# Shaping a minibinder against a Spo0A homolog

The target is a bacterial homolog of stage 0 sporulation protein A (Spo0A), and the binder is a 65-residue, three-helix protein.

Target sequence: MAEILIVEDEPSINELIRRNLNLTGHHCTQAFDGLSALDLLEKGRYDLLVLDVMLPGLDGYKVFERVQGTPTIFLTAKSELTDKLKGLAMGADDYLTKPFQMLELAARVEAVLRRTKKAETEFTLGDMKCDFDRHQVFLKGAVIECTPKEYELLEVLIRNRNIALSRDKLLDMVWGYDFDGGTRTVDVHIQRLRHKLHLENHIKTVYKLGYRLEA

Starting binder: SPFPLKDLTIQEAFRILNAYYDFYVETGVDPELVEIFEEYIERAQKAKTDEEARALFQEILERVQ

Predicted complex (target, then binder):
């Protein structure tokens, strides 16, 4: 989950961006002009800025000049402006021209966040906590004993959260290519994780696609 | 967009495709999009490199445009 500031003066576009980035698990704060964006940037911390360069009043170039190393994706109406942004603002992480597909914006956001966001050392979901450094799992603060394969499967699901992974993919990722057991091994371990960690409502069976940890 | 999508990983492609698939399944707004996203998720499960995943993602961008 990332904190994203959206700066776009067109309310319908701004809201569509927010809804689409929420689908991939991000929280969005919305600014509809440059001055509001600067106020929010001074008062808050964001992992990513989605910034329209063509704003009424204080334009997006002026907003960008005041950004203190916040990763930024520019939205622009013209490809000539995009080339100028590359030449003038070497720190920008990506660019999109209007009109753009929300699916493409979602992809560029994920790529920028991967390059710029700190690595996770732990993960929390409900009463469960996973400590990646210690390979320990907690439920309501108490250490839960997991077998090595149960821990490895849980970590794979956490690192690929909100992604449906097939039984064959999970078998390969956790047990390896040369494991001669069947995919029922995955089913048994999923049921153990659901029970041990109270994840019945979070580890979903996704019809035709496999298993997914929903966070 | 004048800038090619060059940095997408298999994991990122999966995350986005699953998020949109779930949205279309839950809302029921477009059954054809459900089938399209299901197809691309299944194909992405077989991808072995980030380049393969990026090519699939570029393909779905054009298909749902």
């Amino acid at each position: 989950m990332a904190e994203i500031l959206i700066v776009e003066d067109e309310p319908s576009i701004n809201e569509l961006i927010r809804r689409n980035l929420n689908l991939t698990g991000h929280h969005c704060t919305q600014a509809f002009d440059g001055l509001s964006a600067l106020d929010l940037l001074e008062k808050g911390r964001y992992d990513l800025l989605v910034l329209d360069v063509m704003l009424p009043g204080l334009d997006g170039y002026k907003v960008f000049e005041r950004v203190q190393g916040t990763p930024t994706i520019f939205l622009t109406a013209k490809s000539e402006l995009t080339d100028k942004l590359k030449g003038l603002a070497m720190g920008a992480d990506d660019y999109l021209t209007k009109p753009f597909q929300m699916l493409e914006l979602a992809a560029r956001v994920e790529a920028v966040l991967r390059r710029t966001k700190k690595a996770e050392t732990e993960f929390t979901l409900g009463d469960m906590k996973c400590d990646f450094d210690r390979h320990q799992v907690f439920l309501k603060g108490a250490v839960i004993e997991c077998t090595p394969k149960e821990y490895e499967l849980l970590e794979v699901l956490i690192r690929n959260r909100n992604i449906a992974l097939s039984r064959d993919k999970l078998l390969d990722m956790v047990w390896g290519y040369d494991f001669d057991g069947g995919t029922r091994t995955v089913d048994v371990h999923i049921q153990r994780l659901r029970h041990k960690l109270h994840l019945e409502n979070h580890i979903k069976t996704v019809y035709k696609l496999g298993y997914r940890l929903e966070a | 967009s004048p800038f090619p999508l060059k940095d997408l990983t298999i994991q990122e492609a999966f995350r986005i495709l699953n998020a949109y698939y779930d949205f279309y399944v839950e809302t029921g707004v477009d059954p054809e999009l459900v089938e399209i996203f299901e197809e691309y998720i299944e194909r992405a499960q077989k991808a072995k490199t980030d380049e393969e995943a990026r090519a699939l993602f570029q393909e779905i961008l054009e298909r749902v445009q």

The site centres on a target helix bearing Leu103, Ala107, Glu110 and Arg114. It extends to a strand at Tyr95 and to a patch around Ile163 and Leu209.

All structures and outcomes here are computed predictions, plausible but untested by experiment. Each candidate carries substitutions in the binder and is compared with the reference, the best design so far.

## The central helix and its edges

Binder Phe57, in helix 3, rests on target Leu103 and Ala107. What does F57K do?

Result: Predicted binding is far weaker, and no reliable pose emerges. Lysine probably brings an uncompensated charge into a nonpolar contact.

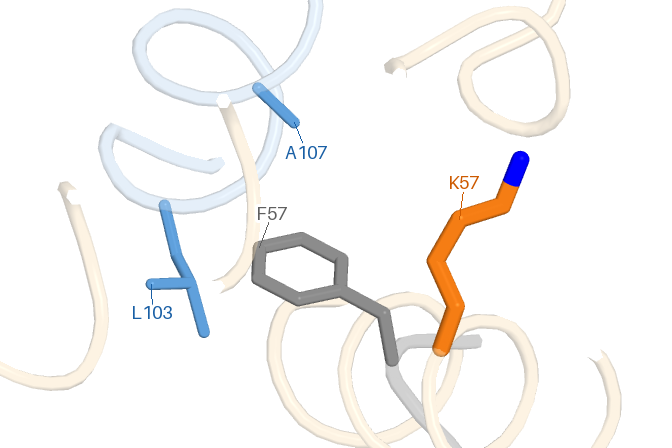
F57K is overlaid on the reference pose by target Leu103 and Ala107, with the old side chain gray, the new one orange and target residues blue. These views use one predicted model apiece and draw its polar contacts as dashes; the text goes by what most predictions agree on, which may be fewer bonds.

In the binder's opening loop, Ser1 hydrogen-bonds to target Glu104 and Arg108, while Leu8 lies on target Ala107. How does S1P with L8M fare?

Result: The pair weakens predicted binding. Met8 still meets Ala107, but Pro1 trades the hydrogen bonds for contact with target Tyr95. Either substitution could be responsible.

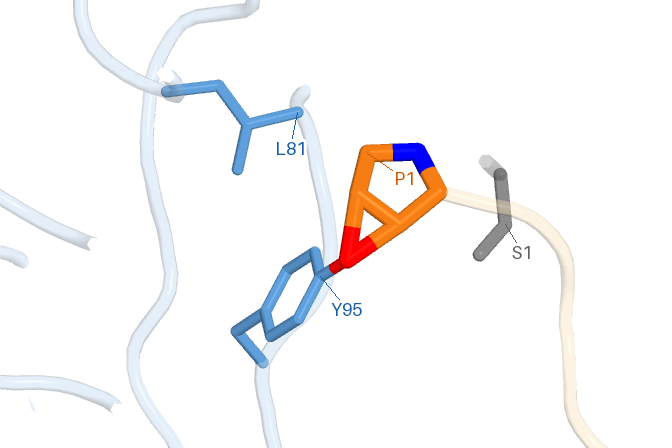
S1P is shown near target Leu81 and Tyr95, with the old binder overlaid on the new pose.

Binder Phe3 touches target Tyr95 and bonds through its backbone to Arg108. In helix 1, Glu12 forms a salt bridge with target Arg114, and Ile16 covers Ala106, Ala107 and Glu110. In helix 2, Gln45 bonds to the target backbone at Ala164 and Leu209. What follows from F3P, E12D, I16V and Q45N?

Result: Predicted binding is stronger, and this candidate becomes the reference. Pro3 adds packing on Arg108, Asp12 and Val16 keep their predecessors' contacts, and Asn45 bonds to the backbone of target Ser166. Smaller side chains may fit more snugly, though none can be credited alone.

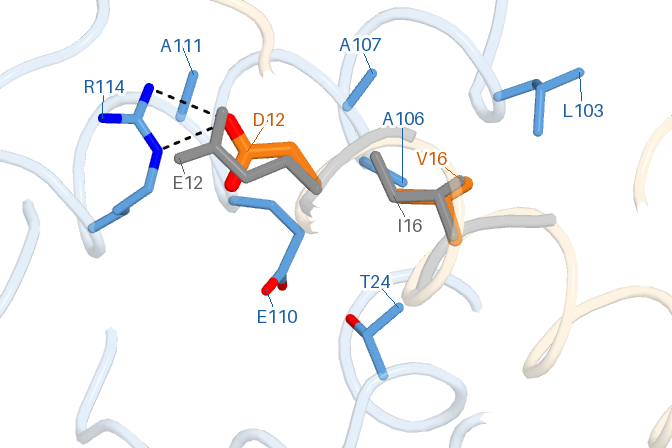
I16V and E12D face target Ala106, Ala107, Glu110 and Arg114.

Binder Ala19, in helix 1, meets target Leu23 and Thr24. Leu61, in helix 3, lies on target Leu103 and Glu104 and bonds through its backbone to Gln101. What happens with A19I and L61F?

Result: Binding is predicted to be much weaker. Both residues keep their packing partners, but the Gln101 bond disappears, as does a bond from binder Arg15 to the target's Arg159 backbone. Added bulk may unsettle the fit.

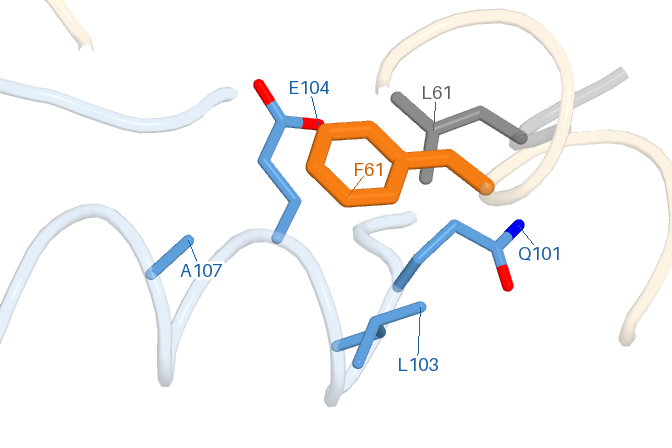
L61F is drawn with target Gln101, Leu103, Glu104 and Ala107.

Binder Thr9, just before helix 1, leans on target Arg114. Does T9S matter?

Result: This substitution alone strengthens predicted binding and is carried forward. Ser9 keeps the contact and adds a hydrogen bond to Arg114, perhaps because its hydroxyl turns more freely without the methyl group.

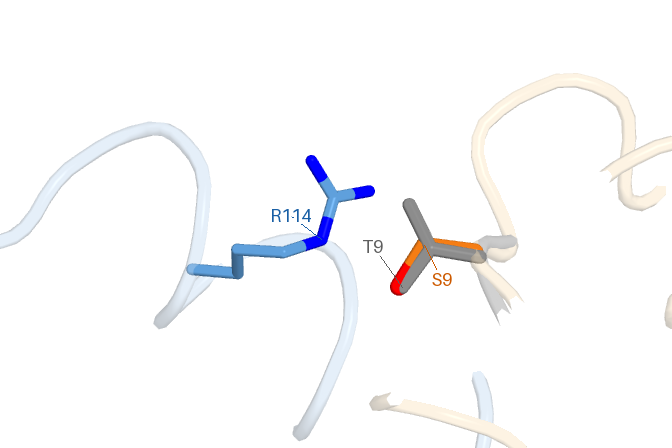
T9S sits beside target Arg114.

## The flanking strand and loops

Binder Pro2 touches target Leu96, and Phe14, in helix 1, lies against target Ile163 and Leu165. How do P2N and F14L compare?

Result: Predicted binding is stronger, so both enter the reference. Asn2 hydrogen-bonds to the backbone and side chain of target Thr97, while Leu14 retains Ile163. Unlike proline, asparagine can donate hydrogen bonds, which plausibly suits this strand, but its effect is not isolated.

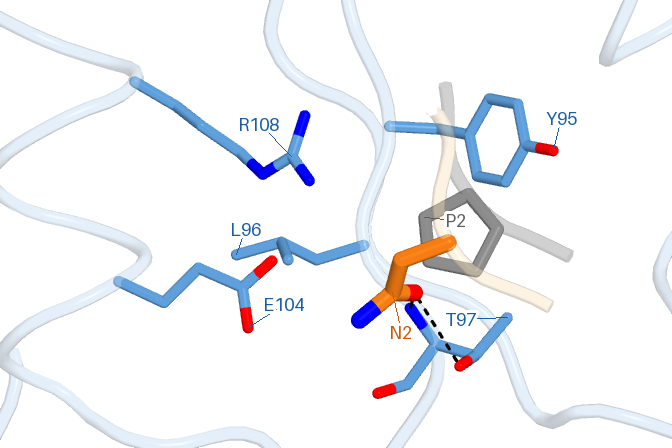
P2N lies along target Tyr95, Leu96 and Thr97.

Binder Ile41, in helix 2, presses against target Leu209. What is the effect of I41V?

Result: Predicted binding weakens. Val41 only grazes Leu209, and binder Leu14 and Asn18 lose contacts at target Ile163 and Ala164. Valine is probably too short to hold this flank in place.

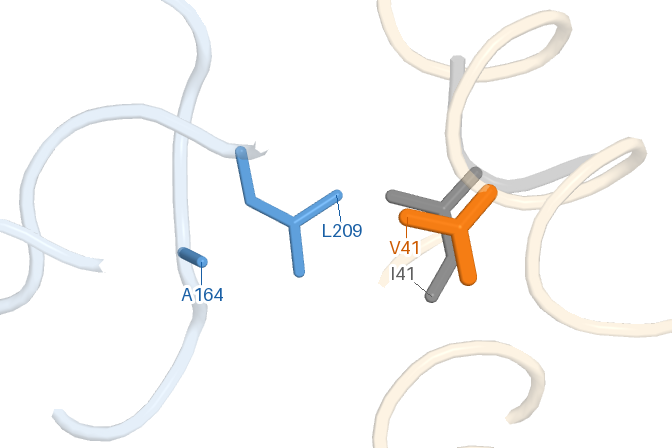
I41V appears with target Ala164 and Leu209.

Binder Leu14 contacts target Ile163, and Glu42, in helix 2, contacts target Leu209. What about L14I with E42F?

Result: Together they give weaker predicted binding. Ile14 merely brushes Ile163, and Phe42 finds no lasting partner. Being nonpolar seems insufficient when shape and reach do not match.

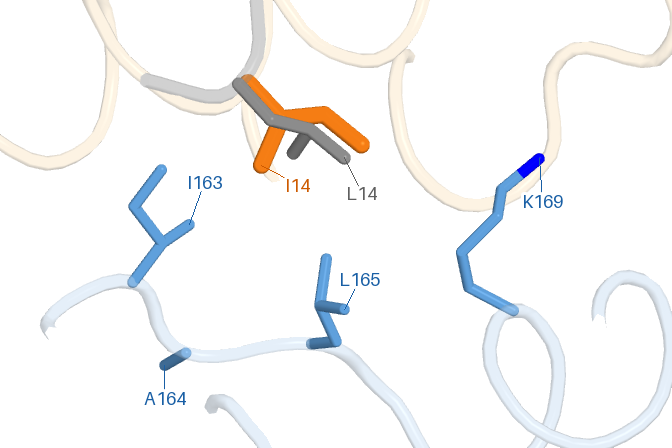
L14I is shown with target Ile163, Ala164, Leu165 and Lys169.

Binder Asn2 bonds to target Thr97, and Gln11, in helix 1, to target Asn160 and the Arg159 backbone. Leu14 meets target Ile163, and Phe57 covers Leu103 and Ala107. How do N2S, Q11R, L14R and F57I perform?

Result: This candidate is predicted to bind more weakly. Ser2 preserves the Thr97 bonds, but neither arginine settles on the target, and Ile57 scarcely reaches Ala107. The arginines may be repelled by this basic part of the target, and lost packing may contribute.

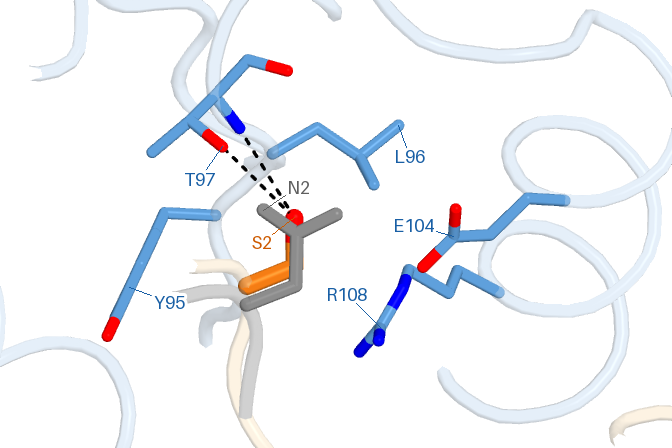
N2S is drawn near target Tyr95, Leu96 and Thr97.

## Around the central helix and along the rim

Binder Leu5 lies on target Arg108, Ile10 skims Lys169, Val16 meets Ala106 and Glu110, and Leu61 contacts Gln101, Leu103 and Glu104. What comes of L5Y, I10V, V16I and L61M?

Result: Predicted binding is weaker. Tyr5 adds contact with Glu104, Ile16 with target Ala107 and Met61 with Gln101, while Val10 stays marginal. However, binder Ser1 and Pro4 lose backbone bonds to target Tyr95 and Arg108, suggesting a displaced opening loop.

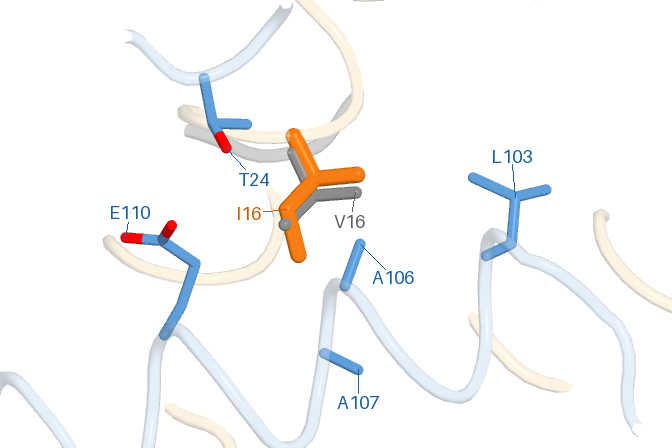
V16I faces target Ala106, Ala107 and Glu110.

Binder Ser1 now bonds through its backbone to target Tyr95, and Leu61 still sits on target Leu103 and Glu104. What do S1R and L61F do?

Result: The prediction is for weaker binding. Arg1 only skims the target near Lys78, a like charge, and Phe61 keeps leucine's contacts. Both candidates with Phe61 lose ground, which casts suspicion on the ring, though it never appears alone.

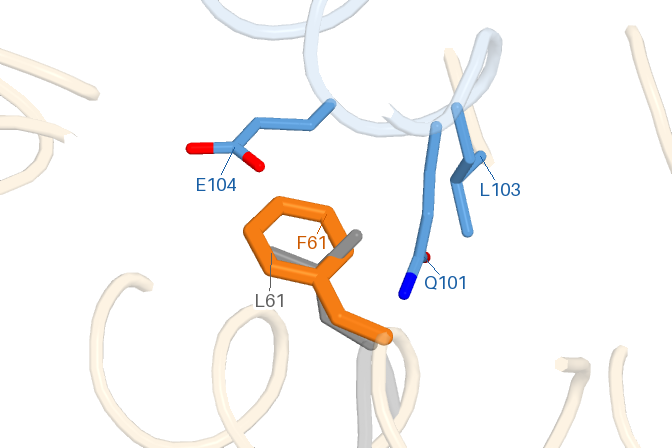
L61F is shown by target Gln101, Leu103 and Glu104.

Binder Ala47, in the loop after helix 2, makes a backbone hydrogen bond to target Lys169. Does A47L make a difference?

Result: Predicted binding is essentially unchanged, and the reference stays. Leu47 hardly reaches Lys169, so that bond appears dispensable.

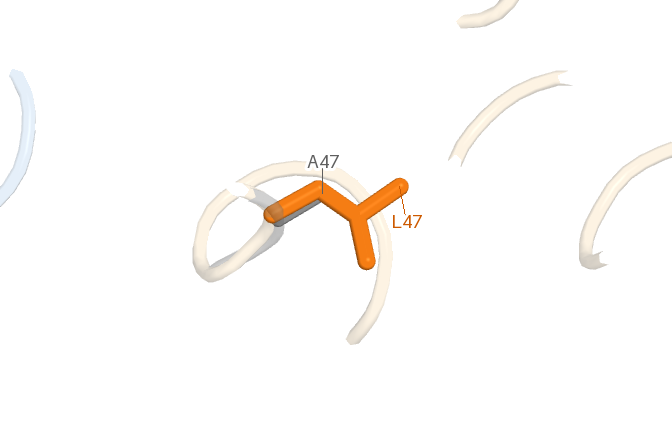
A47L is shown with no target residue close enough to draw.

Binder Glu42 touches target Leu209, and Phe57 touches Leu103 and Ala107. In helix 3, Glu62 has no stable target partner, and Val64 grazes target Gln101 and Leu103. What follows from E42I, F57M, E62K and V64T?

Result: Predicted binding holds level, and none is kept. Ile42 retains Leu209, Met57 retains only Ala107, Lys62 stays free and Thr64 hydrogen-bonds to Gln101. Methionine may be a tolerable nonpolar replacement, or gains and losses may cancel.

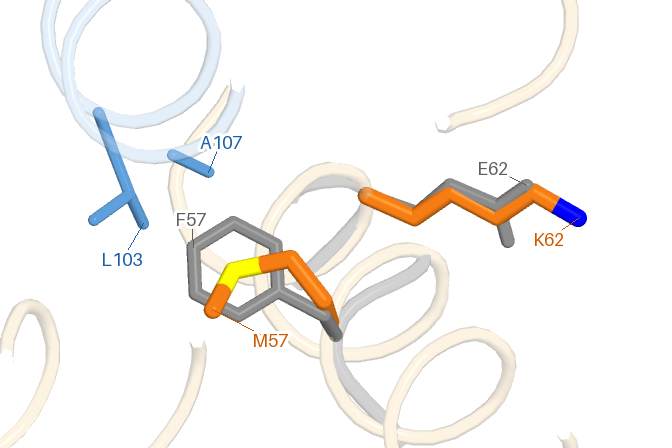
F57M and E62K appear with target Leu103 and Ala107.

Given binder Ser1's backbone bond to target Tyr95, what does S1A do?

Result: There is no real change in predicted binding, so serine stays. Ala1 makes the same bond, which needs no hydroxyl.

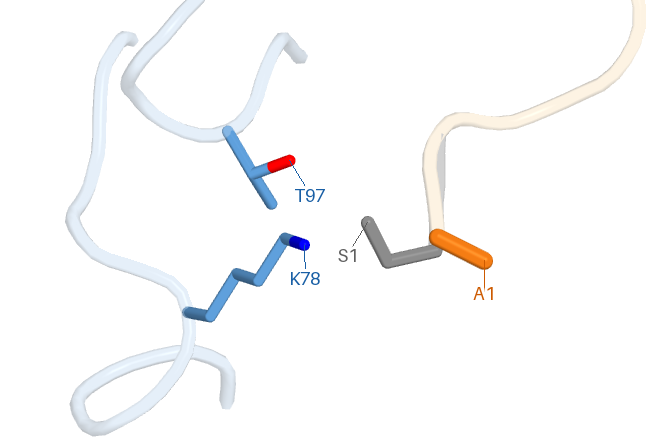
S1A lies near target Lys78 and Thr97.

Binder Gln65, the C-terminal residue, rests on target Gln101. How does Q65T fare?

Result: Predicted binding is about the same, and the reference stands. Thr65 makes only glancing contact, suggesting that this end contributes little.

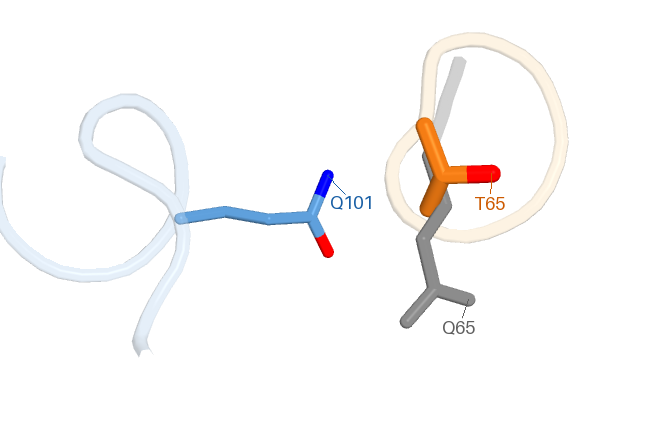
Q65T is drawn beside target Gln101.

Binder Ser1 is held by its backbone bond to target Tyr95. What happens with S1L?

Result: Predicted binding again shows little difference, and the substitution is not kept. Leu1 exchanges the bond for packing on target Lys78, so this position seems permissive.

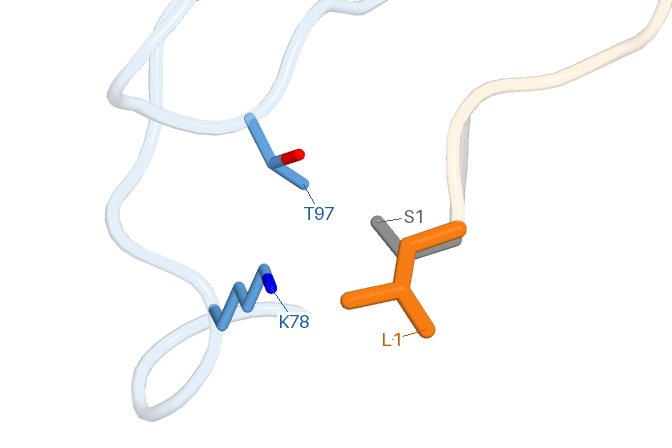
S1L is shown with target Lys78 and Thr97.

## The whole interface

The best design is the reference established by P2N and F14L, which also carries F3P, T9S, E12D, I16V and Q45N. Its predicted binding is far stronger than the starting binder's, with a confidently modelled interface.

Final binder: SNPPLKDLSIQDALRVLNAYYDFYVETGVDPELVEIFEEYIERANKAKTDEEARALFQEILERVQ

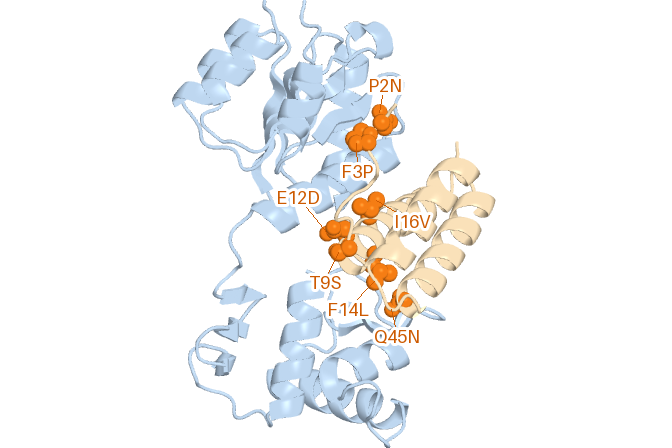
The final complex shows the target in pale blue, the binder in pale orange and side chains that differ from the start as orange spheres.

The predictions favor nonpolar cover for target Leu103 and Ala107, supplied by binder Phe57 and Leu61, and the reach of binder Ile41 toward target Leu209. Small polar residues suit target Arg114: binder Ser9 has direct support, while Asp12 succeeds as part of a group. Also favored in combination are binder Asn2 and Pro3 along the target strand, Leu14 on target Ile163, a compact Val16, and Asn45 against the target backbone.

The predictions argue against lysine at binder position 57 and valine at 41. Less certainly, they discourage arginine at 11 and 14 and extra bulk at 19 and 61. Binder positions 1, 47 and 65 tolerate some variation, with no predicted gain.